# Side-chain replacements in a minibinder against a Chryseobacterium AbiEii toxin

The target was the nucleotidyltransferase AbiEii toxin of a type IV toxin-antitoxin system from Chryseobacterium.

Target sequence: MKGKFYSKQHYFEEYRIKELFAKLYLAESLLNEITLSNSDGKFTVFKENFIDEFYEAEGSNVADFTQLWSWFKPTAEWNIFTGDKGLKLGKEIFEIVDKWKQDQ

Starting binder sequence: SEEEAMKIYFAKARARFLKRKIEQVEKLEKGEPAFQPLSEFIAAYNKIRTRLAKSWPEFEDVPLAPPDASKAGLLGFLIDLLAMTEERLAQ

Here is the predicted structure of the unmutated complex.
């Protein structure tokens, strides 16, 4: 059933938005760690696009998480670029953002 | 109040984004390749400025960047907007 949002706080609680952003900060940290040993151009482009998308979403009153949802699908870019190091975090992020996506 | 707390939360996130945009435009000024066209940096500035104006009226007086703003002009807009945002957050 689609919920009604009478406040930004209710929306944030329904979709665990603060928890999502906390995990996205951990994701940024992991990408920065991988950068120390990976100078591939495709990885660098993904990392820069991820950080832009993440920061834009956090600054938005009602964020559109479609791009993040797409990247965190099990067979998609996050797991491709981070491998085993990112697998657990990627699953946790996808669980949250997929709930949001299903309600769109 | 919860409403004021949310305004503060968003402003902190927007300040971080402004800092990132300043760093990116500074690299463009040095001749480094860009990950996006200048028009997208201009749009990001205008969007953030407009969102801040919804939270606090002093931001309504902050100018929009014109679509043909130079890199140097845009950098000035970004720096001024960041400074004003940080001043609000310090209160």

All structures and changes in binding were computed predictions, not laboratory measurements.

Round 1. Benchmarked against the starting binder, the variant with arginine 16 to lysine and leucine 75 to alanine ranked higher for predicted binding. In the binder's first helix, Lys16 kept arginine's salt bridge to target Glu58 and its packing against Tyr55, but lost contact with Tyr25. Binder position 75, in the fourth helix, had no lasting contact with the target in either form. Neither replacement could be credited alone, and both were carried forward as the current lead.

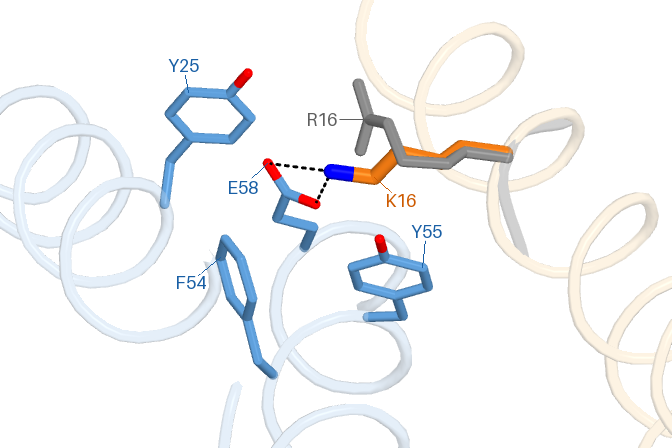
Arginine 16 to lysine, with the old side chain gray, the new one orange, and target Tyr25, Phe54, Tyr55 and Glu58 blue. In every panel, a dashed line is a polar contact in that particular model; the text counts only contacts that most of the models share.

Round 2. Predicted binding, given glutamate 2 to threonine and arginine 20 to serine, dropped sharply. Binder Glu2 had only grazed target Gln9. Binder Arg20, however, had formed salt bridges with target Glu48 and Asp52, hydrogen-bonded to the Glu48 backbone and lain against Ile51 and Tyr55. The variant could not be placed reliably on the target and was discarded. Losing Arg20 seemed the likelier cause, although this round did not isolate it.

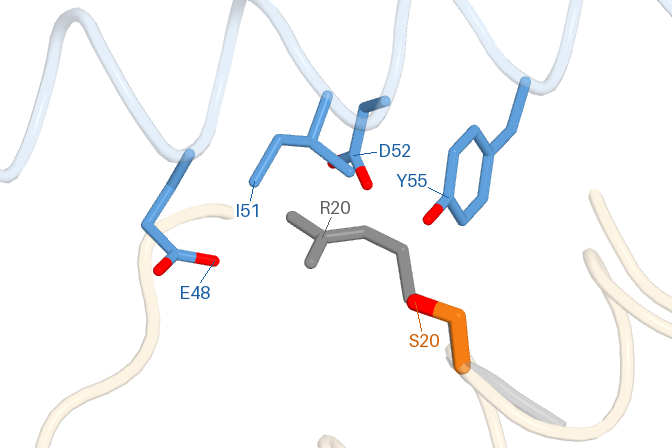
Arginine 20 to serine, overlaid on the earlier design's pose, with target Glu48, Ile51, Asp52 and Tyr55.

Round 3. The tyrosine 9 to phenylalanine variant appeared, as modelled, to bind more strongly than the current lead. On the binder's first helix, Tyr9 had rested against target Phe12, whereas Phe9 also reached Lys18 and Phe21. Removing the hydroxyl probably let the ring settle among these aromatic side chains and the hydrocarbon part of the lysine. The replacement was kept.

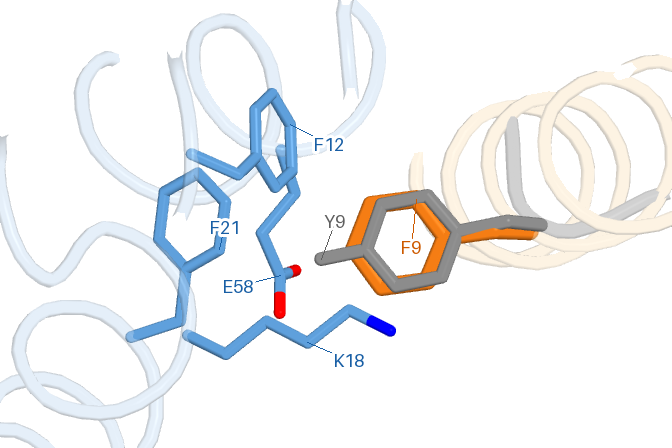
Tyrosine 9 to phenylalanine, with target Phe12, Lys18, Phe21 and Glu58.

Round 4. With phenylalanine 17 to histidine, the binder's predicted hold on the target was essentially unchanged. Either ring lay against target Tyr55 and Glu56, suggesting that a smaller, more polar ring could serve at this first-helix position. Elsewhere, binder Phe10 lost contact with target Gly59. The current lead kept Phe17.

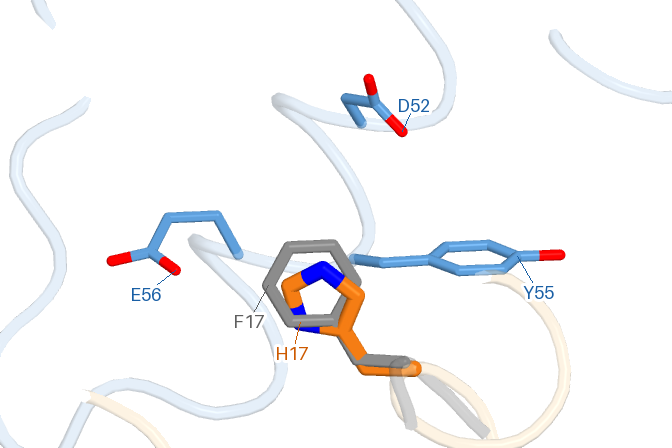
Phenylalanine 17 to histidine, with target Asp52, Tyr55 and Glu56.

Round 5. Against the current lead, the variant with arginine 14 to glutamine and lysine 16 to methionine ranked far lower for predicted binding. Binder Gln14 preserved the packing and backbone hydrogen bond at target Gly59 but lost the hydrogen bond to Asn61. Binder Met16 touched target Tyr25 instead of Tyr55 and could not form the salt bridge to Glu58. Removing positive charge beside an acidic surface may have been costly, but the replacements were not tested separately. Neither was kept.

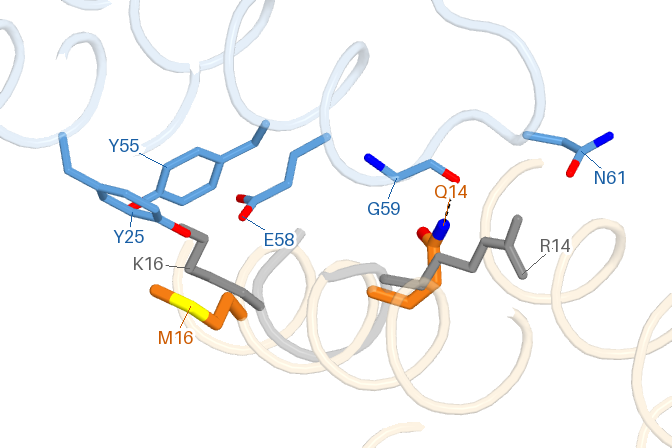
Arginine 14 to glutamine and lysine 16 to methionine, with target Tyr25, Tyr55, Glu58, Gly59 and Asn61.

Round 6. Computed binding, given phenylalanine 17 to histidine and glutamate 26 to arginine, stayed about level. Binder His17 again reproduced the packing against target Tyr55 and Glu56. Binder position 26, further along the same helix, made no persistent target contact with either charge, which may explain why the reversal was tolerated. The current lead stood.

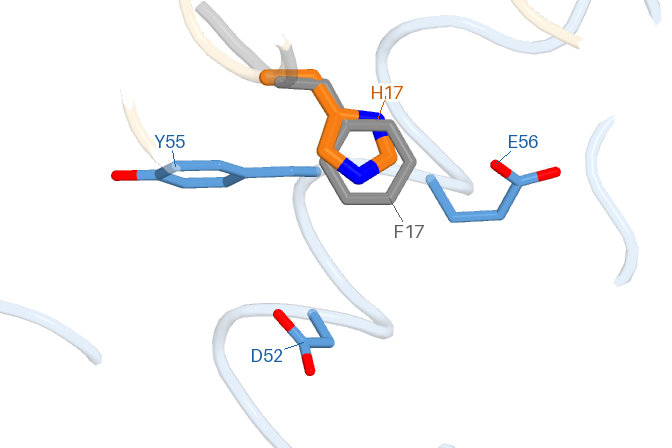
Phenylalanine 17 to histidine, beside target Asp52, Tyr55 and Glu56.

Round 7. The phenylalanine 10 to glutamate variant was predicted to bind far less strongly than the current lead. Binder Phe10 had spanned target Lys8, Phe12 and Gly59 and the loop residues Ser60 and Asn61. Glutamate offered only a salt bridge to Lys8, apparently a poor exchange for such broad packing. Binder Met6 gained contact with target Lys8, while binder Gln24 lost its hydrogen bond to target Asp52. Phe10 was retained.

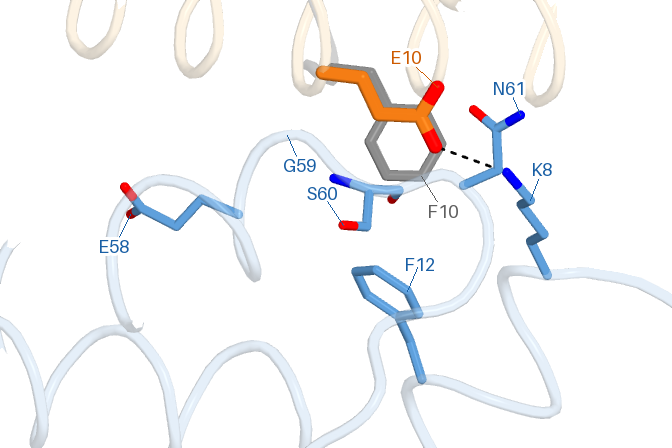
Phenylalanine 10 to glutamate, with target Lys8, Phe12 and Glu58 through Asn61.

Round 8. With lysine 21 to arginine, the modelled hold on the target remained much the same. Either side chain formed a salt bridge from the first helix to target Asp52, so charge seemed to matter more than shape. Binder Phe17 also came to touch that aspartate, without evident benefit. The replacement was not adopted.

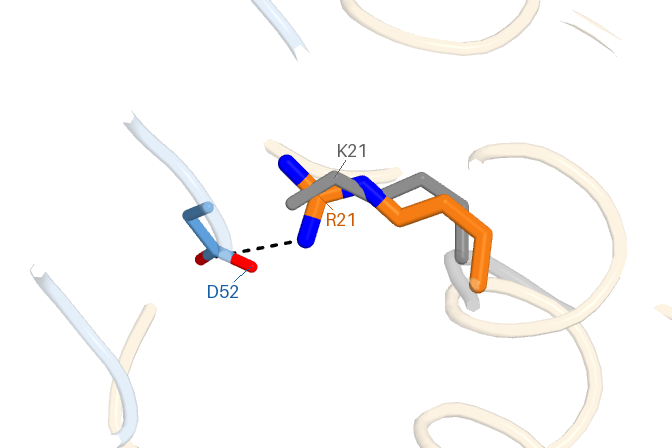
Lysine 21 to arginine, with target Asp52.

Round 9. Compared with the current lead, the phenylalanine 17 to arginine variant ranked far lower for predicted binding and was dropped. No dependable arrangement of the complex emerged, so the new contacts were unknown. Arginine might in principle have paired with target Glu56, but the tolerance of histidine suggested that the surface of Tyr55 and Glu56 favored a compact, flat ring over a long, charged chain.

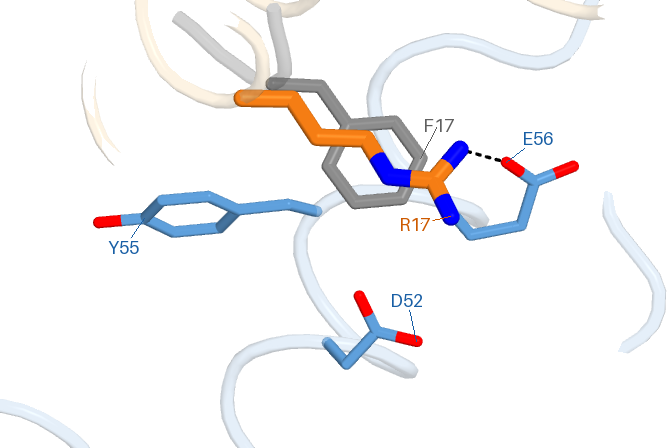
Phenylalanine 17 to arginine, with target Asp52, Tyr55 and Glu56.

Round 10. Predicted binding, given arginine 20 to glutamine, fell steeply. The binder's placement became uncertain, this time through a change at position 20 alone. Glutamine can donate hydrogen bonds, but it presumably lacked the reach and charge needed to engage target Glu48 and Asp52 together. Arg20 stayed in the current lead.

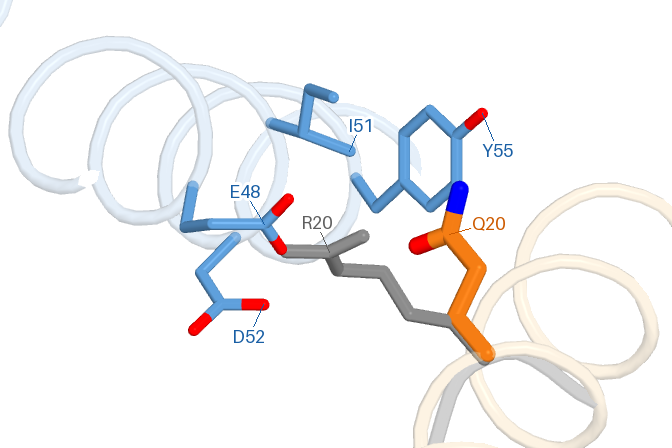
Arginine 20 to glutamine, overlaid on the earlier design's pose, with target Glu48, Ile51, Asp52 and Tyr55.

Round 11. The variant with phenylalanine 10 to glycine and arginine 20 to leucine seemed, in the prediction, to bind much less strongly than the current lead. It yielded no trustworthy bound structure. Glycine removed the ring lying between target Phe12 and the Ser60 loop and may have weakened the binder's helix, while leucine could not pair with target Glu48 or Asp52. Their separate effects were unresolved, and both were discarded.

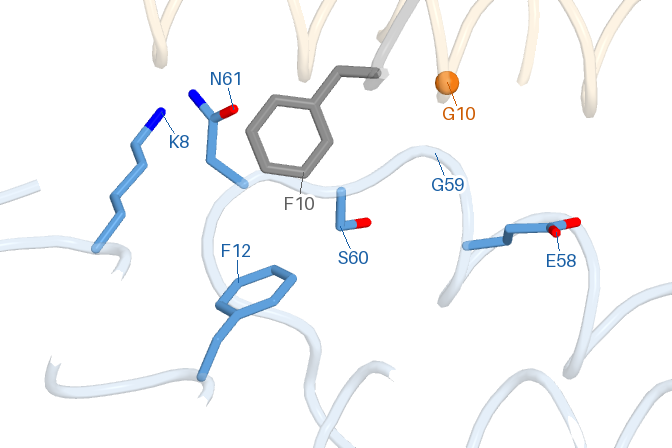
Phenylalanine 10 to glycine, with target Lys8, Phe12 and Glu58 through Asn61.

Round 12. With arginine 20 to tyrosine, the predicted hold on the target loosened. Binder Tyr20 hydrogen-bonded to the backbone and side chain of target Glu48 and lay against Ile51, Asp52 and Tyr55, but the salt bridges were gone. Binder Met6 and Phe17 gained contact with target Lys8 and Asp52, respectively, and binder Gln24 lost its hydrogen bond to that aspartate. Tyrosine's bulk and hydroxyl probably replaced part of arginine's role, making the loss milder than with glutamine. It was not kept.

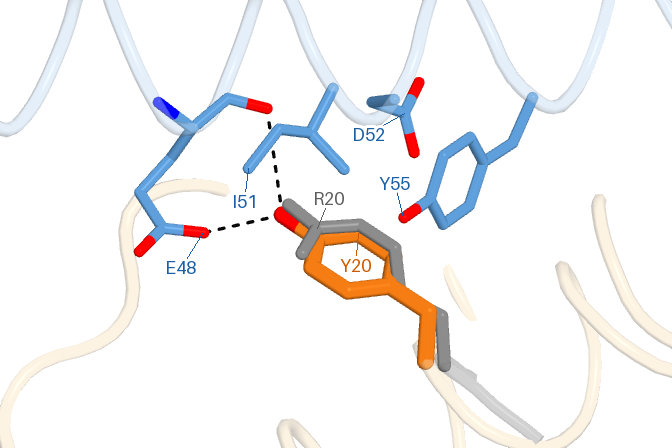
Arginine 20 to tyrosine, with target Glu48, Ile51, Asp52 and Tyr55.

Round 13. Benchmarked against the current lead, the alanine 13 to valine variant ranked far lower for computed binding. Binder Ala13 had sat against target Glu58, and valine also touched Gly59. Further along the helix, binder Phe17 gained contact with target Asp52, and binder Arg20 and Gln24 made new contacts with target Glu48. However, binder Met6 and Phe9 both lost target Phe12, and Phe9 also lost target Phe21. The branched side chain may have levered the start of the helix off this aromatic patch. Alanine was retained.

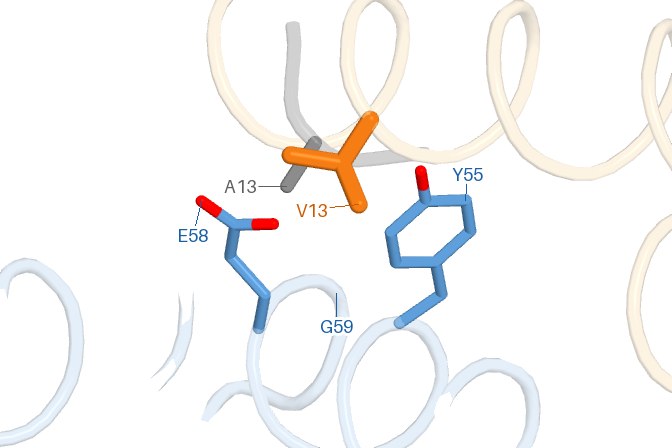
Alanine 13 to valine, with target Tyr55, Glu58 and Gly59.

Round 14. Modelled binding, given glutamine 36 to arginine, stayed roughly level. Gln36, in a binder loop, had only brushed target Asp52, whereas arginine lay against it and formed a salt bridge. Binder Arg20 and Lys21 already paired with that aspartate, so further charge may have been redundant. The current lead was unchanged.

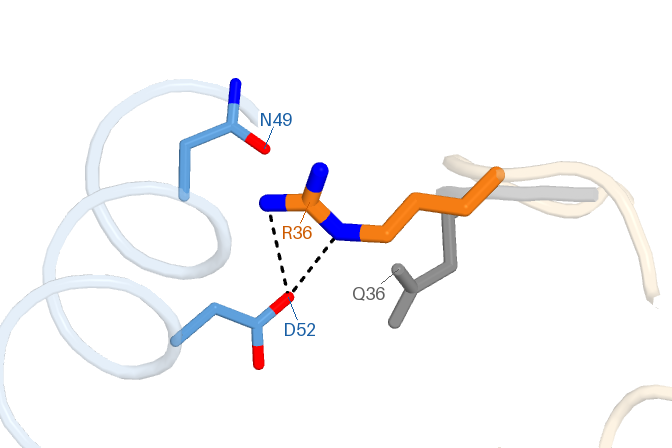
Glutamine 36 to arginine, with target Asn49 and Asp52.

Round 15. The variant with phenylalanine 17 to histidine and phenylalanine 41 to tyrosine was predicted to bind more strongly than the current lead. Binder His17 maintained the packing against target Tyr55 and Glu56, and position 41, in the binder's second helix, had no stable target contact before or after. Because His17 alone had been neutral, the gain pointed to Tyr41, by itself or together with His17, although the contacts did not explain it. Both replacements were carried forward.

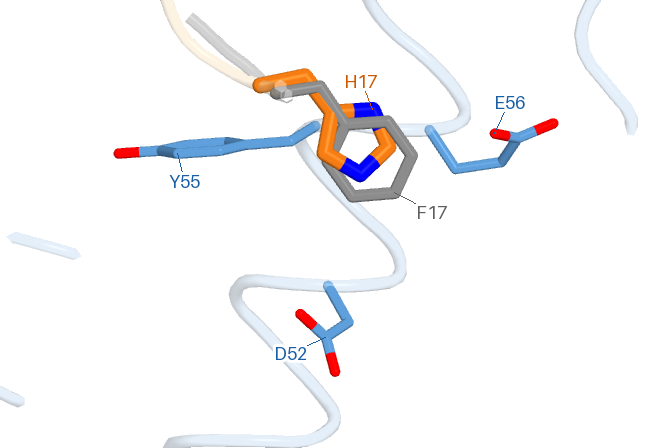
Phenylalanine 17 to histidine, near target Asp52, Tyr55 and Glu56.

Round 16. With phenylalanine 9 to glutamine, the binder's computed hold loosened greatly. Binder Phe9 had nestled against target Phe12, Lys18 and Phe21, whereas Gln9 found no consistent partner. Together with the earlier preference for phenylalanine over tyrosine, this suggested that the patch favored a nonpolar ring. The replacement was rejected.

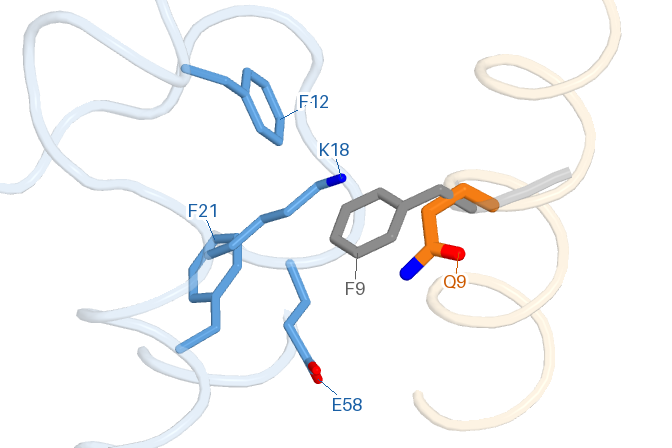
Phenylalanine 9 to glutamine, with target Phe12, Lys18, Phe21 and Glu58.

The best design came from round 15 and carried tyrosine 9 to phenylalanine, arginine 16 to lysine, phenylalanine 17 to histidine, phenylalanine 41 to tyrosine and leucine 75 to alanine. It ranked far above the starting binder for predicted binding, and its interface was modelled with confidence.

Final binder sequence: SEEEAMKIFFAKARAKHLKRKIEQVEKLEKGEPAFQPLSEYIAAYNKIRTRLAKSWPEFEDVPLAPPDASKAGLAGFLIDLLAMTEERLAQ

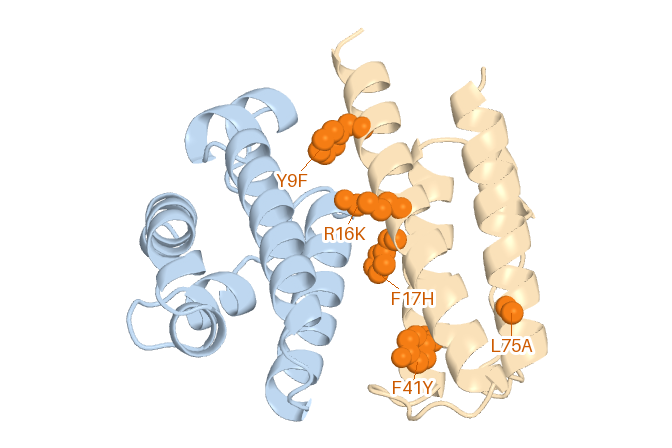
The whole final complex, with the target pale blue, the binder pale orange and the side chains that differ from the start as orange spheres.

Overall, the predictions favored an interface carried mainly by the binder's first helix. Its packing called for phenylalanine at positions 9 and 10 around target Phe12, a small alanine at 13 against target Glu58, and a ring at 17, either phenylalanine or histidine, against target Tyr55 and Glu56. The target's acidic Glu48 and Asp52 were best met by binder Arg20, with lysine or arginine at 21. Binder Arg14 and Lys16, facing the target stretch from Tyr55 to Asn61, were favored as a pair. The changes to avoid were polar or charged chains in place of the rings at 9, 10 and 17, added bulk at 13, and any loss of the long, positively charged side chain at 20.